# Tuning a nanobody against a bacterial rhodanese-like protein

The starting design is a nanobody whose three CDR loops and part of its framework rest against a bacterial rhodanese-like domain-containing protein.

Target sequence: MVVTSISRDEINSKLNKGEKIILVEALPKKYYDDMHLPGAINIPHDEVDRLAPQLLPDRSAEIIVYCASLPCPNSEIAAKRLMTLGYSNVKEYREGKQDWHEAGLPVVEQPR

Starting nanobody: EVQLVESGGGLVQAGGSLRLSCVASGITIRYQILAWYRQPPGNERDWVATIYLSSTGYADSVKGRFTVSRDNAKNTLYLQMNSLEPEDTATYYCWDIQFDIWGQGTLVTVSS

Backbone model:
């Protein structure tokens, strides 16, 4: 099972065009609360089977899963579980939110 | 300021009906993933229903009895609850999953 990749620039382009994509952060909630991509929802990689039916009622929606950075395995794990559950349009942003943030793109952050 | 405000809770006899409302301000709900959760007394918050565009999902315990809907012109999320049972007694919350914003909750008490 191979998860299709999507780049930072392609995601940003889709957002700027108003395309309806669902961003999913696959990290534990505390990391999501600390920083996440604007509009992203949180589905930790080990809770996909429980949470996806609750949070993702449209099995055909374009879903882009990310985690912290390239070494982070959570996004691939979560994406594969989503595909197994019948989500037909799942992609992985492998470089993760570190890449997004370092490129100067806006994030939602917990106030200091 | 983004706010969600629930209303419509109250005391109702078993077999009765209630319609809950969740009025949003500071955001347009049309394209949001929106959900109802409920917290029975002394218990954790449980998923009830989710709506995204034309797609809906329901917890098994409420299927066929509850209907989630949205009025985009009024910027309002609804939960129509029919055939209420004492087990439906809970505080009901609406949640904008993408903004991670919860309402204050509205109490529903179902008496036998």
């Amino acid at each position: 099972m191979v998860v299709t990749s999507i780049s930072r620039d392609e995601i940003n382009s889709k957002l700027n065009k108003g395309e309806k994509i669902i961003l999913v952060e696959a990290l534990p909630k505390k990391y999501y609360d600390d920083m996440h991509l604007p509009g992203a929802i949180n589905i930790p990689h080990d809770e996909v089977d429980r949470l996806a039916p609750q949070l993702l009622p449209d099995r055909s929606a374009e879903i882009i899963v990310y985690c912290a950075s390239l070494p982070c395995p959570n996004s691939e794990i979560a994406a594969k579980r989503l595909m197994t559950l019948g989500y037909s349009n799942v992609k992985e942003y492998r470089e993760g939110k570190q890449d997004w943030h370092e490129a100067g793109l806006p994030v939602v952050e917990q106030p200091r | 300021e983004v706010q969600l405000v629930e209303s419509g809770g109250g005391l109702v006899q078993a077999g009765g009906s209630l319609r809950l409302s969740c009025v949003a301000s500071g955001i347009t709900i049309r394209y949001q993933i929106l959900a109802w959760y409920r917290q029975p007394p002394g218990n954790e918050r449980d998923w009830v229903a989710t709506i995204y565009l034309s797609s809906t999902g329901y917890a098994d315990s409420v299927k066929g009895r509850f209907t989630v809907s949205r009025d985009n012109a009024k910027n309002t999320l609804y939960l129509q609850m029919n055939s209420l049972e004492p087990e439906d007694t809970a505080t009901y919350y609406c949640w904008d999953i993408q903004f991670d914003i919860w309402g204050q909750g509205t109490l529903v008490t179902v008496s036998s």

Numbering is sequential along each chain, not by an antibody scheme. All structures and changes in binding here are predictions, not measurements.

The nanobody's CDR1 meets the target's K20, I22 and I41, while CDR2 and the framework lie along the target's stretch from P53 to D58. CDR3 reaches the target's K29, G39, I41 and L55. Every substitution is made in the nanobody, and each design is built on and compared with the incumbent, the top-ranked design at that point.

## 1. D100L

What happens when leucine replaces an aspartate in CDR3?

Result: The design ranks far worse. The nanobody's D100 forms a salt bridge with the target's K29, though it also lies near the like-charged D33. Leucine cannot pair with lysine, and the complex has no reliable predicted arrangement, suggesting that the bridge outweighs the repulsion.

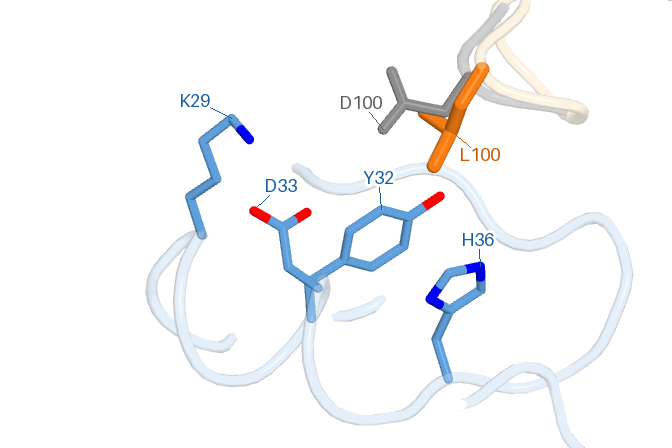
D100L beside the target's K29, Y32 and D33, with the old side chain gray, the new one orange and target residues blue. The close-ups each come from a single predicted structure, whose polar contacts are dashed; some don't hold up in repeat predictions, and the text doesn't count them.

## 2. I33P

How does proline fare at position 33 in CDR1?

Result: It ranks far worse. The nanobody's I33 nestles against the target's I22 and I41, a natural hydrophobic match. With proline, the binder cannot be placed with confidence, perhaps because the ring shortens the side chain's reach and constrains the backbone.

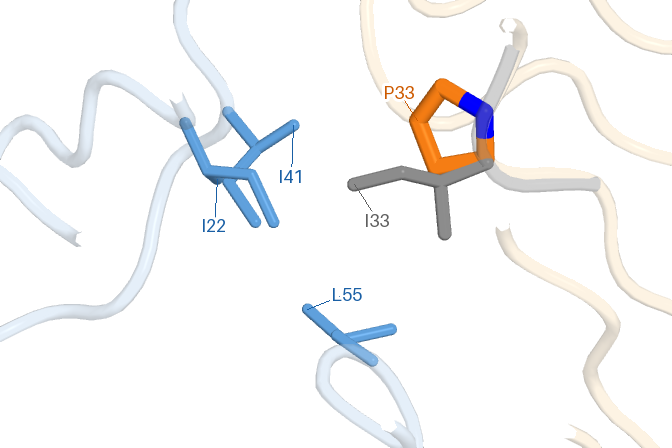
I33P, laid onto the earlier pose, near the target's I22, I41 and L55.

## 3. Q32N and S54E

What comes of pairing Q32N in CDR1 with S54E in CDR2?

Result: The pair ranks better and becomes the incumbent. Neither position touches the target consistently, before or after. Elsewhere, the nanobody's Q98 gains a hydrogen bond to the backbone of the target's G39. The benefit may be indirect, and neither substitution can be credited alone.

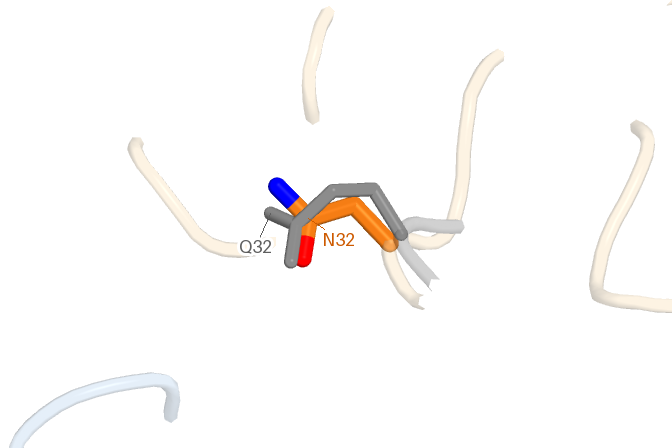
Q32N, with no target residue close enough to be drawn.

## 4. Q98T

What does threonine do in place of CDR3's glutamine?

Result: This design ranks worse. Threonine still touches the target's G39 but loses glutamine's hydrogen bond there and its contact with I41, possibly through poor reach. The nanobody's W47 also loses its hydrogen bond to the backbone of the target's Q54.

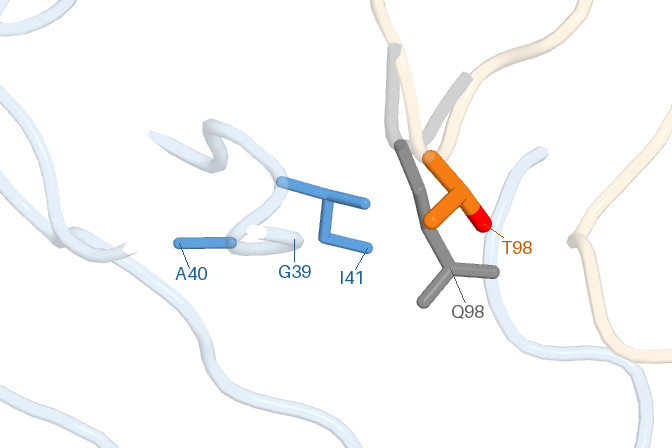
Q98T beside the target's G39, A40 and I41.

## 5. Q98N

And asparagine at the same position?

Result: It ranks better, and Q98N is carried forward. Asparagine gives up contact with the target's I41 but preserves the hydrogen bond to the G39 backbone. It offers glutamine's amide on a shorter arm, which may make that bond with less flexibility to lose.

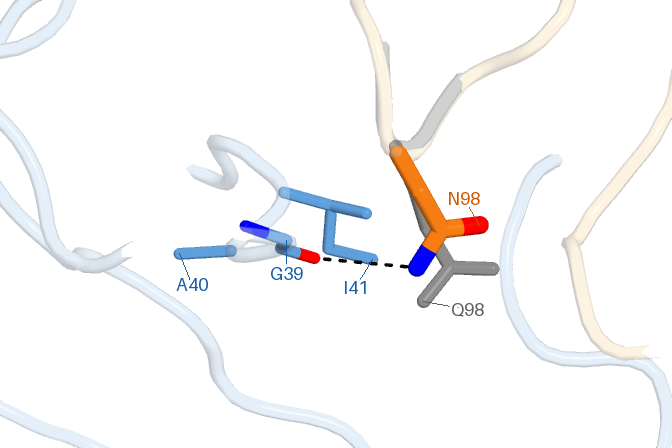
Q98N beside the target's G39, A40 and I41.

## 6. D100Y

How does tyrosine compare with aspartate in CDR3?

Result: Tyrosine ranks far worse. It lies against the target's K29, but the salt bridge is gone. As with leucine, escaping the repulsion from the target's D33 appears to be poor compensation.

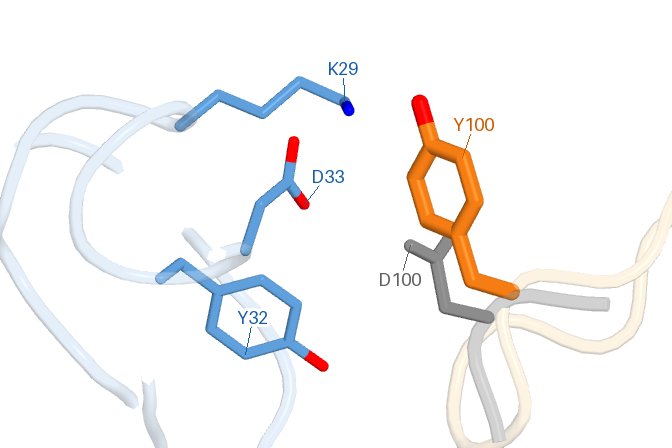
D100Y near the target's K29, Y32 and D33.

## 7. S55K and G57A

What follows when CDR2 takes both S55K and G57A?

Result: The design ranks about the same, so the incumbent stays. Lysine keeps serine's contacts with the target's P57 and D58 without forming a salt bridge. Alanine grazes the target's P53 and P57, where glycine brushes only P57. The nanobody's T50 gains contact with the target's L55, while its Y37 loses a hydrogen bond to the target's Q54; these shifts may cancel.

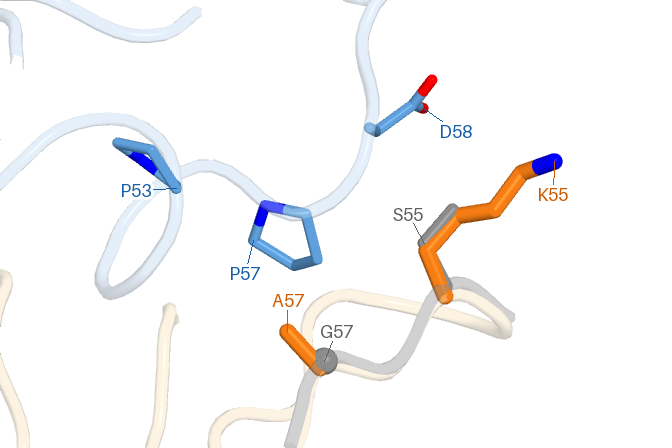
S55K and G57A near the target's P53, P57 and D58.

## 8. S55R

What about arginine alone at position 55?

Result: It ranks far worse. Serine sits against the target's P57 and D58, and although arginine could in principle pair with that aspartate, no dependable pose emerges. The contacts do not explain why it fares so differently from the lysine design.

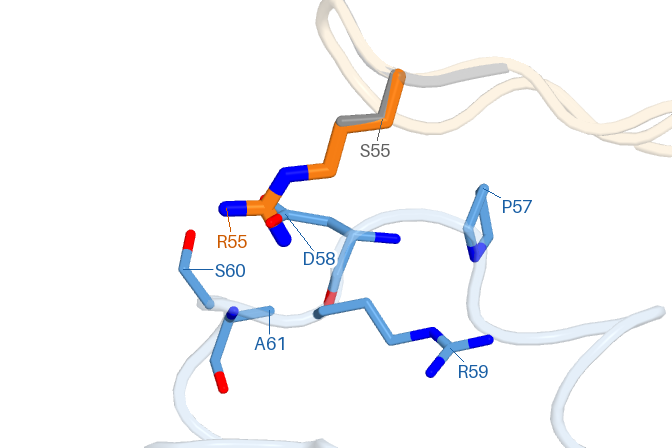
S55R, laid onto the earlier pose, near the target's P57, D58 and R59.

## 9. D100E

What is the effect of swapping CDR3's aspartate for glutamate?

Result: The swap ranks far worse and leaves the binder's placement uncertain. Glutamate keeps the charge but adds a carbon. Pairing with the target's K29 so close to its D33 probably depends on aspartate's exact length as well as its charge.

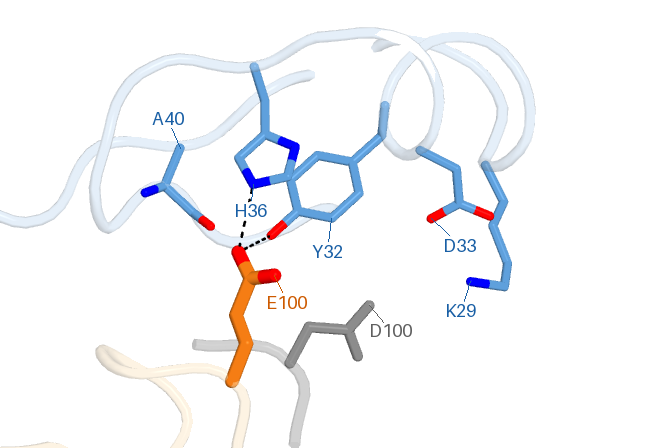
D100E among the target's K29, Y32, D33 and H36.

## 10. I97V

How does trimming CDR3's isoleucine to valine turn out?

Result: The design ranks better and takes over as incumbent. Valine retains the hydrophobic contacts with the target's I41 and L55, and the nanobody's T50 now reaches that leucine too. A slightly smaller side chain may let the surfaces settle closer.

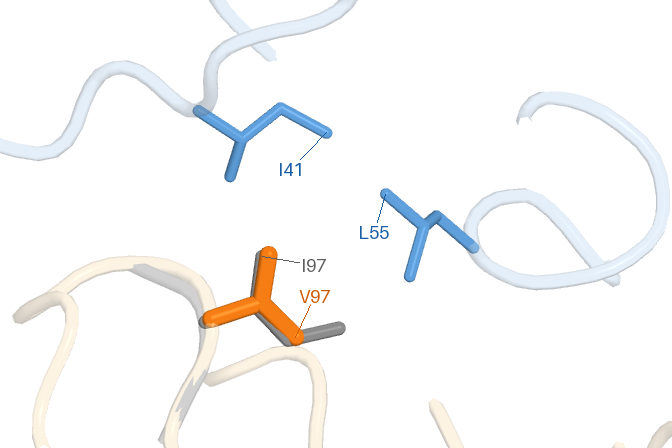
I97V beside the target's I41 and L55.

## 11. V97G

What if position 97 becomes glycine?

Result: Glycine ranks far worse. Valine's packing against the target's I41 and L55 gives way to glancing contacts with Y32, A40 and I41. Removing the side chain probably leaves a hydrophobic gap and loosens the loop.

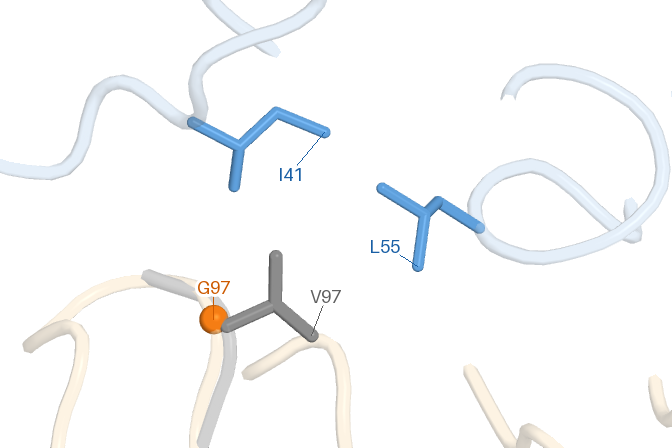
V97G near the target's I41 and L55.

## 12. I33Y and T50Y

How do two tyrosines fare, one in CDR1 and one in CDR2?

Result: Together they rank far worse, with no trustworthy pose. In the incumbent, I33 meets the target's I22 and I41, while T50 hydrogen-bonds to the target's Q54 backbone and touches L55 and P57. The rings may crowd these sites, but either or both could be responsible.

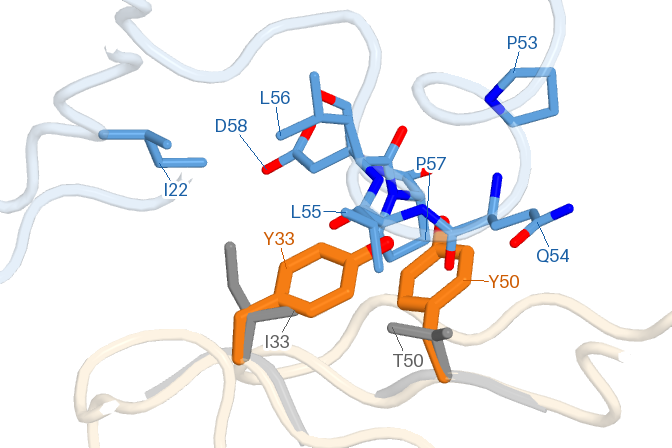
I33Y and T50Y, laid onto the earlier pose, near the target's I22, Q54, L55 and P57.

## 13. N98R

Where does arginine at position 98 leave the design?

Result: It ranks worse. Arginine keeps the hydrogen bond to the target's G39 backbone and adds one to the I21 backbone. However, the nanobody's T50 loses contact with the target's L55, and its D100 with the target's Y32. The longer side chain may win its extra bond by disturbing the fit elsewhere.

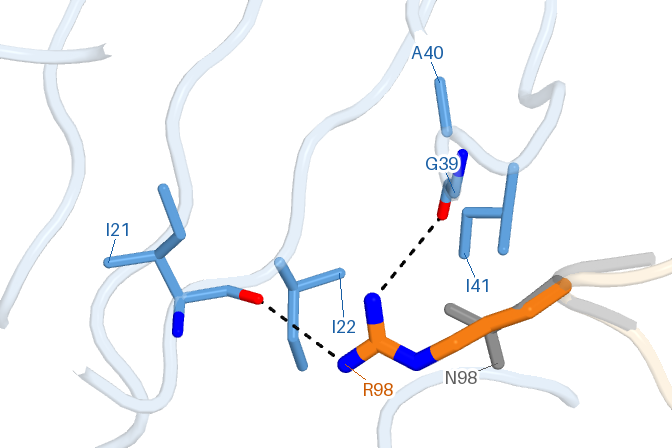
N98R beside the target's I21, G39 and I41.

## 14. Y31F

What does removing a tyrosine hydroxyl in CDR1 do?

Result: The ranking is essentially unchanged, and the substitution is not kept. Phenylalanine leans on the target's K20 just as tyrosine does, so the hydroxyl seems to contribute little.

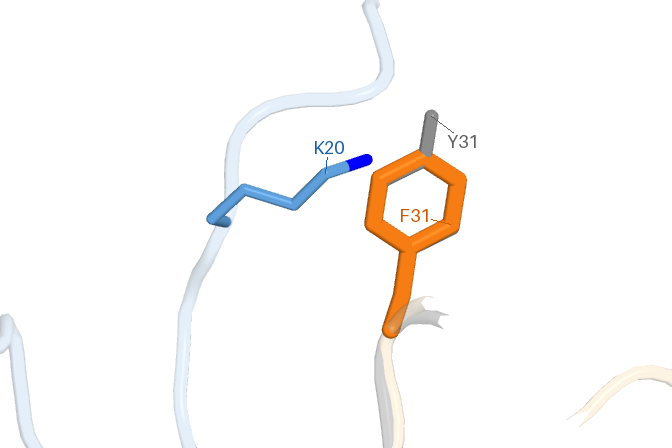
Y31F beside the target's K20.

## 15. S55H

How does histidine compare with serine in CDR2?

Result: Histidine ranks worse. It keeps the contacts with the target's P57 and D58 and adds a hydrogen bond to D58, which the nanobody's Y52 now touches too. These gains leave the decline unexplained: more contacts need not mean stronger predicted binding.

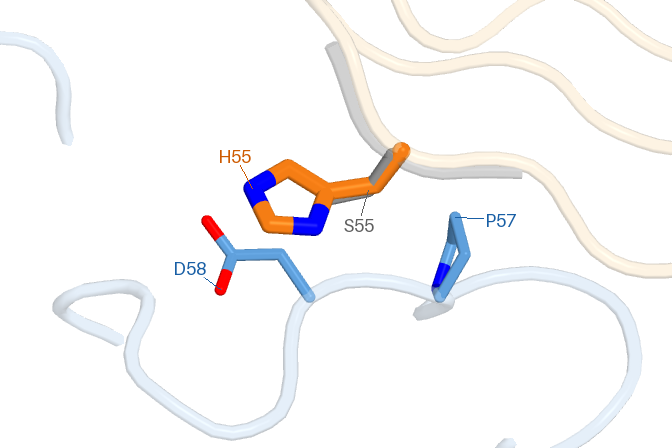
S55H beside the target's P57 and D58.

## 16. S55R

What does arginine at position 55 do now that the incumbent carries I97V?

Result: Again it ranks far worse. Serine's contacts with the target's P57 and D58 give way to an unresolved pose, so the penalty holds in both backgrounds.

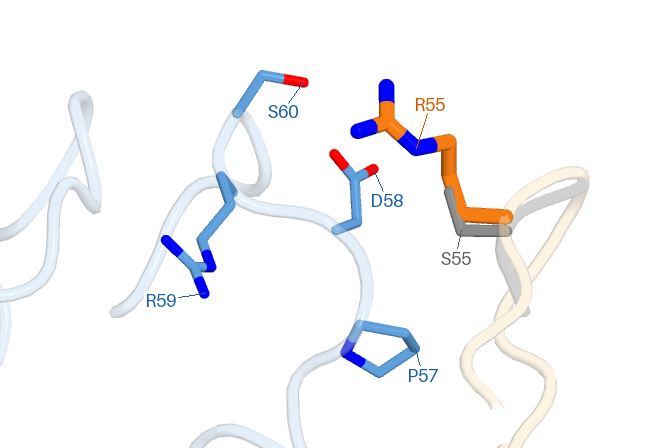
S55R near the target's P57, D58 and R59.

## 17. Y31T and S55L

What happens with Y31T in CDR1 alongside S55L in CDR2?

Result: The combination ranks worse. Threonine only skims the target's K20, where tyrosine makes fuller contact, while leucine keeps serine's contacts with the target's P57 and D58. Losing the ring is a plausible cost, but the two effects cannot be separated.

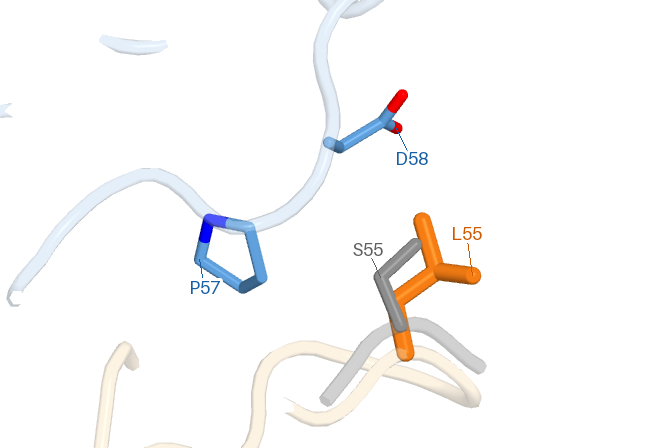
S55L beside the target's P57 and D58.

## 18. V97Y

How does tyrosine serve at position 97 in CDR3?

Result: It ranks far worse, and the predicted complex becomes unreliable. The space valine fills against the target's I41 and L55 is probably too tight for an aromatic ring.

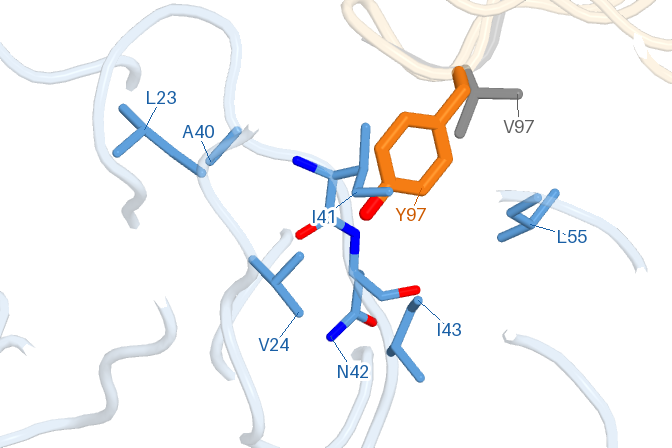
V97Y, laid onto the earlier pose, near the target's V24, I41 and L55.

## The final design

Design 10, carrying Q32N, S54E, I97V and Q98N, is the best overall. It ranks far better than the start, and its interface is predicted with confidence.

Final sequence: EVQLVESGGGLVQAGGSLRLSCVASGITIRYNILAWYRQPPGNERDWVATIYLESTGYADSVKGRFTVSRDNAKNTLYLQMNSLEPEDTATYYCWDVNFDIWGQGTLVTVSS

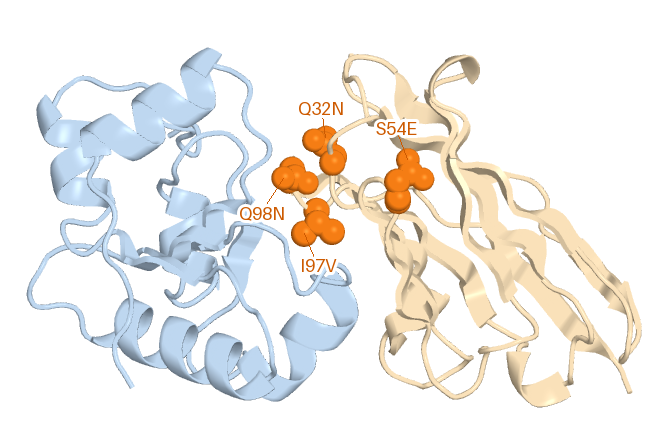
The final complex, with the target pale blue, the nanobody pale orange and side chains that differ from the start as orange spheres.

## What this target wants

The predictions favor compact hydrophobic side chains against the target's I22, I41 and L55: isoleucine at nanobody position 33 and valine at 97, with W95 also touching L55. They disfavor proline at 33 and both glycine and tyrosine at 97.

Among the polar contacts, they favor aspartate at nanobody position 100 for the target's K29, where even glutamate ranks far worse, and asparagine at 98 for the target's G39 backbone, ahead of glutamine, threonine and arginine. The nanobody's Y37, W47 and T50 hydrogen-bond to the target's Q54, though none is varied alone.

Against the target's K20, either tyrosine or phenylalanine serves at nanobody position 31. Beside the target's P57 and D58, nothing tried improves on serine at 55, and the predictions argue against histidine and especially arginine. Overall, they favor small adjustments that preserve existing contacts over added bulk.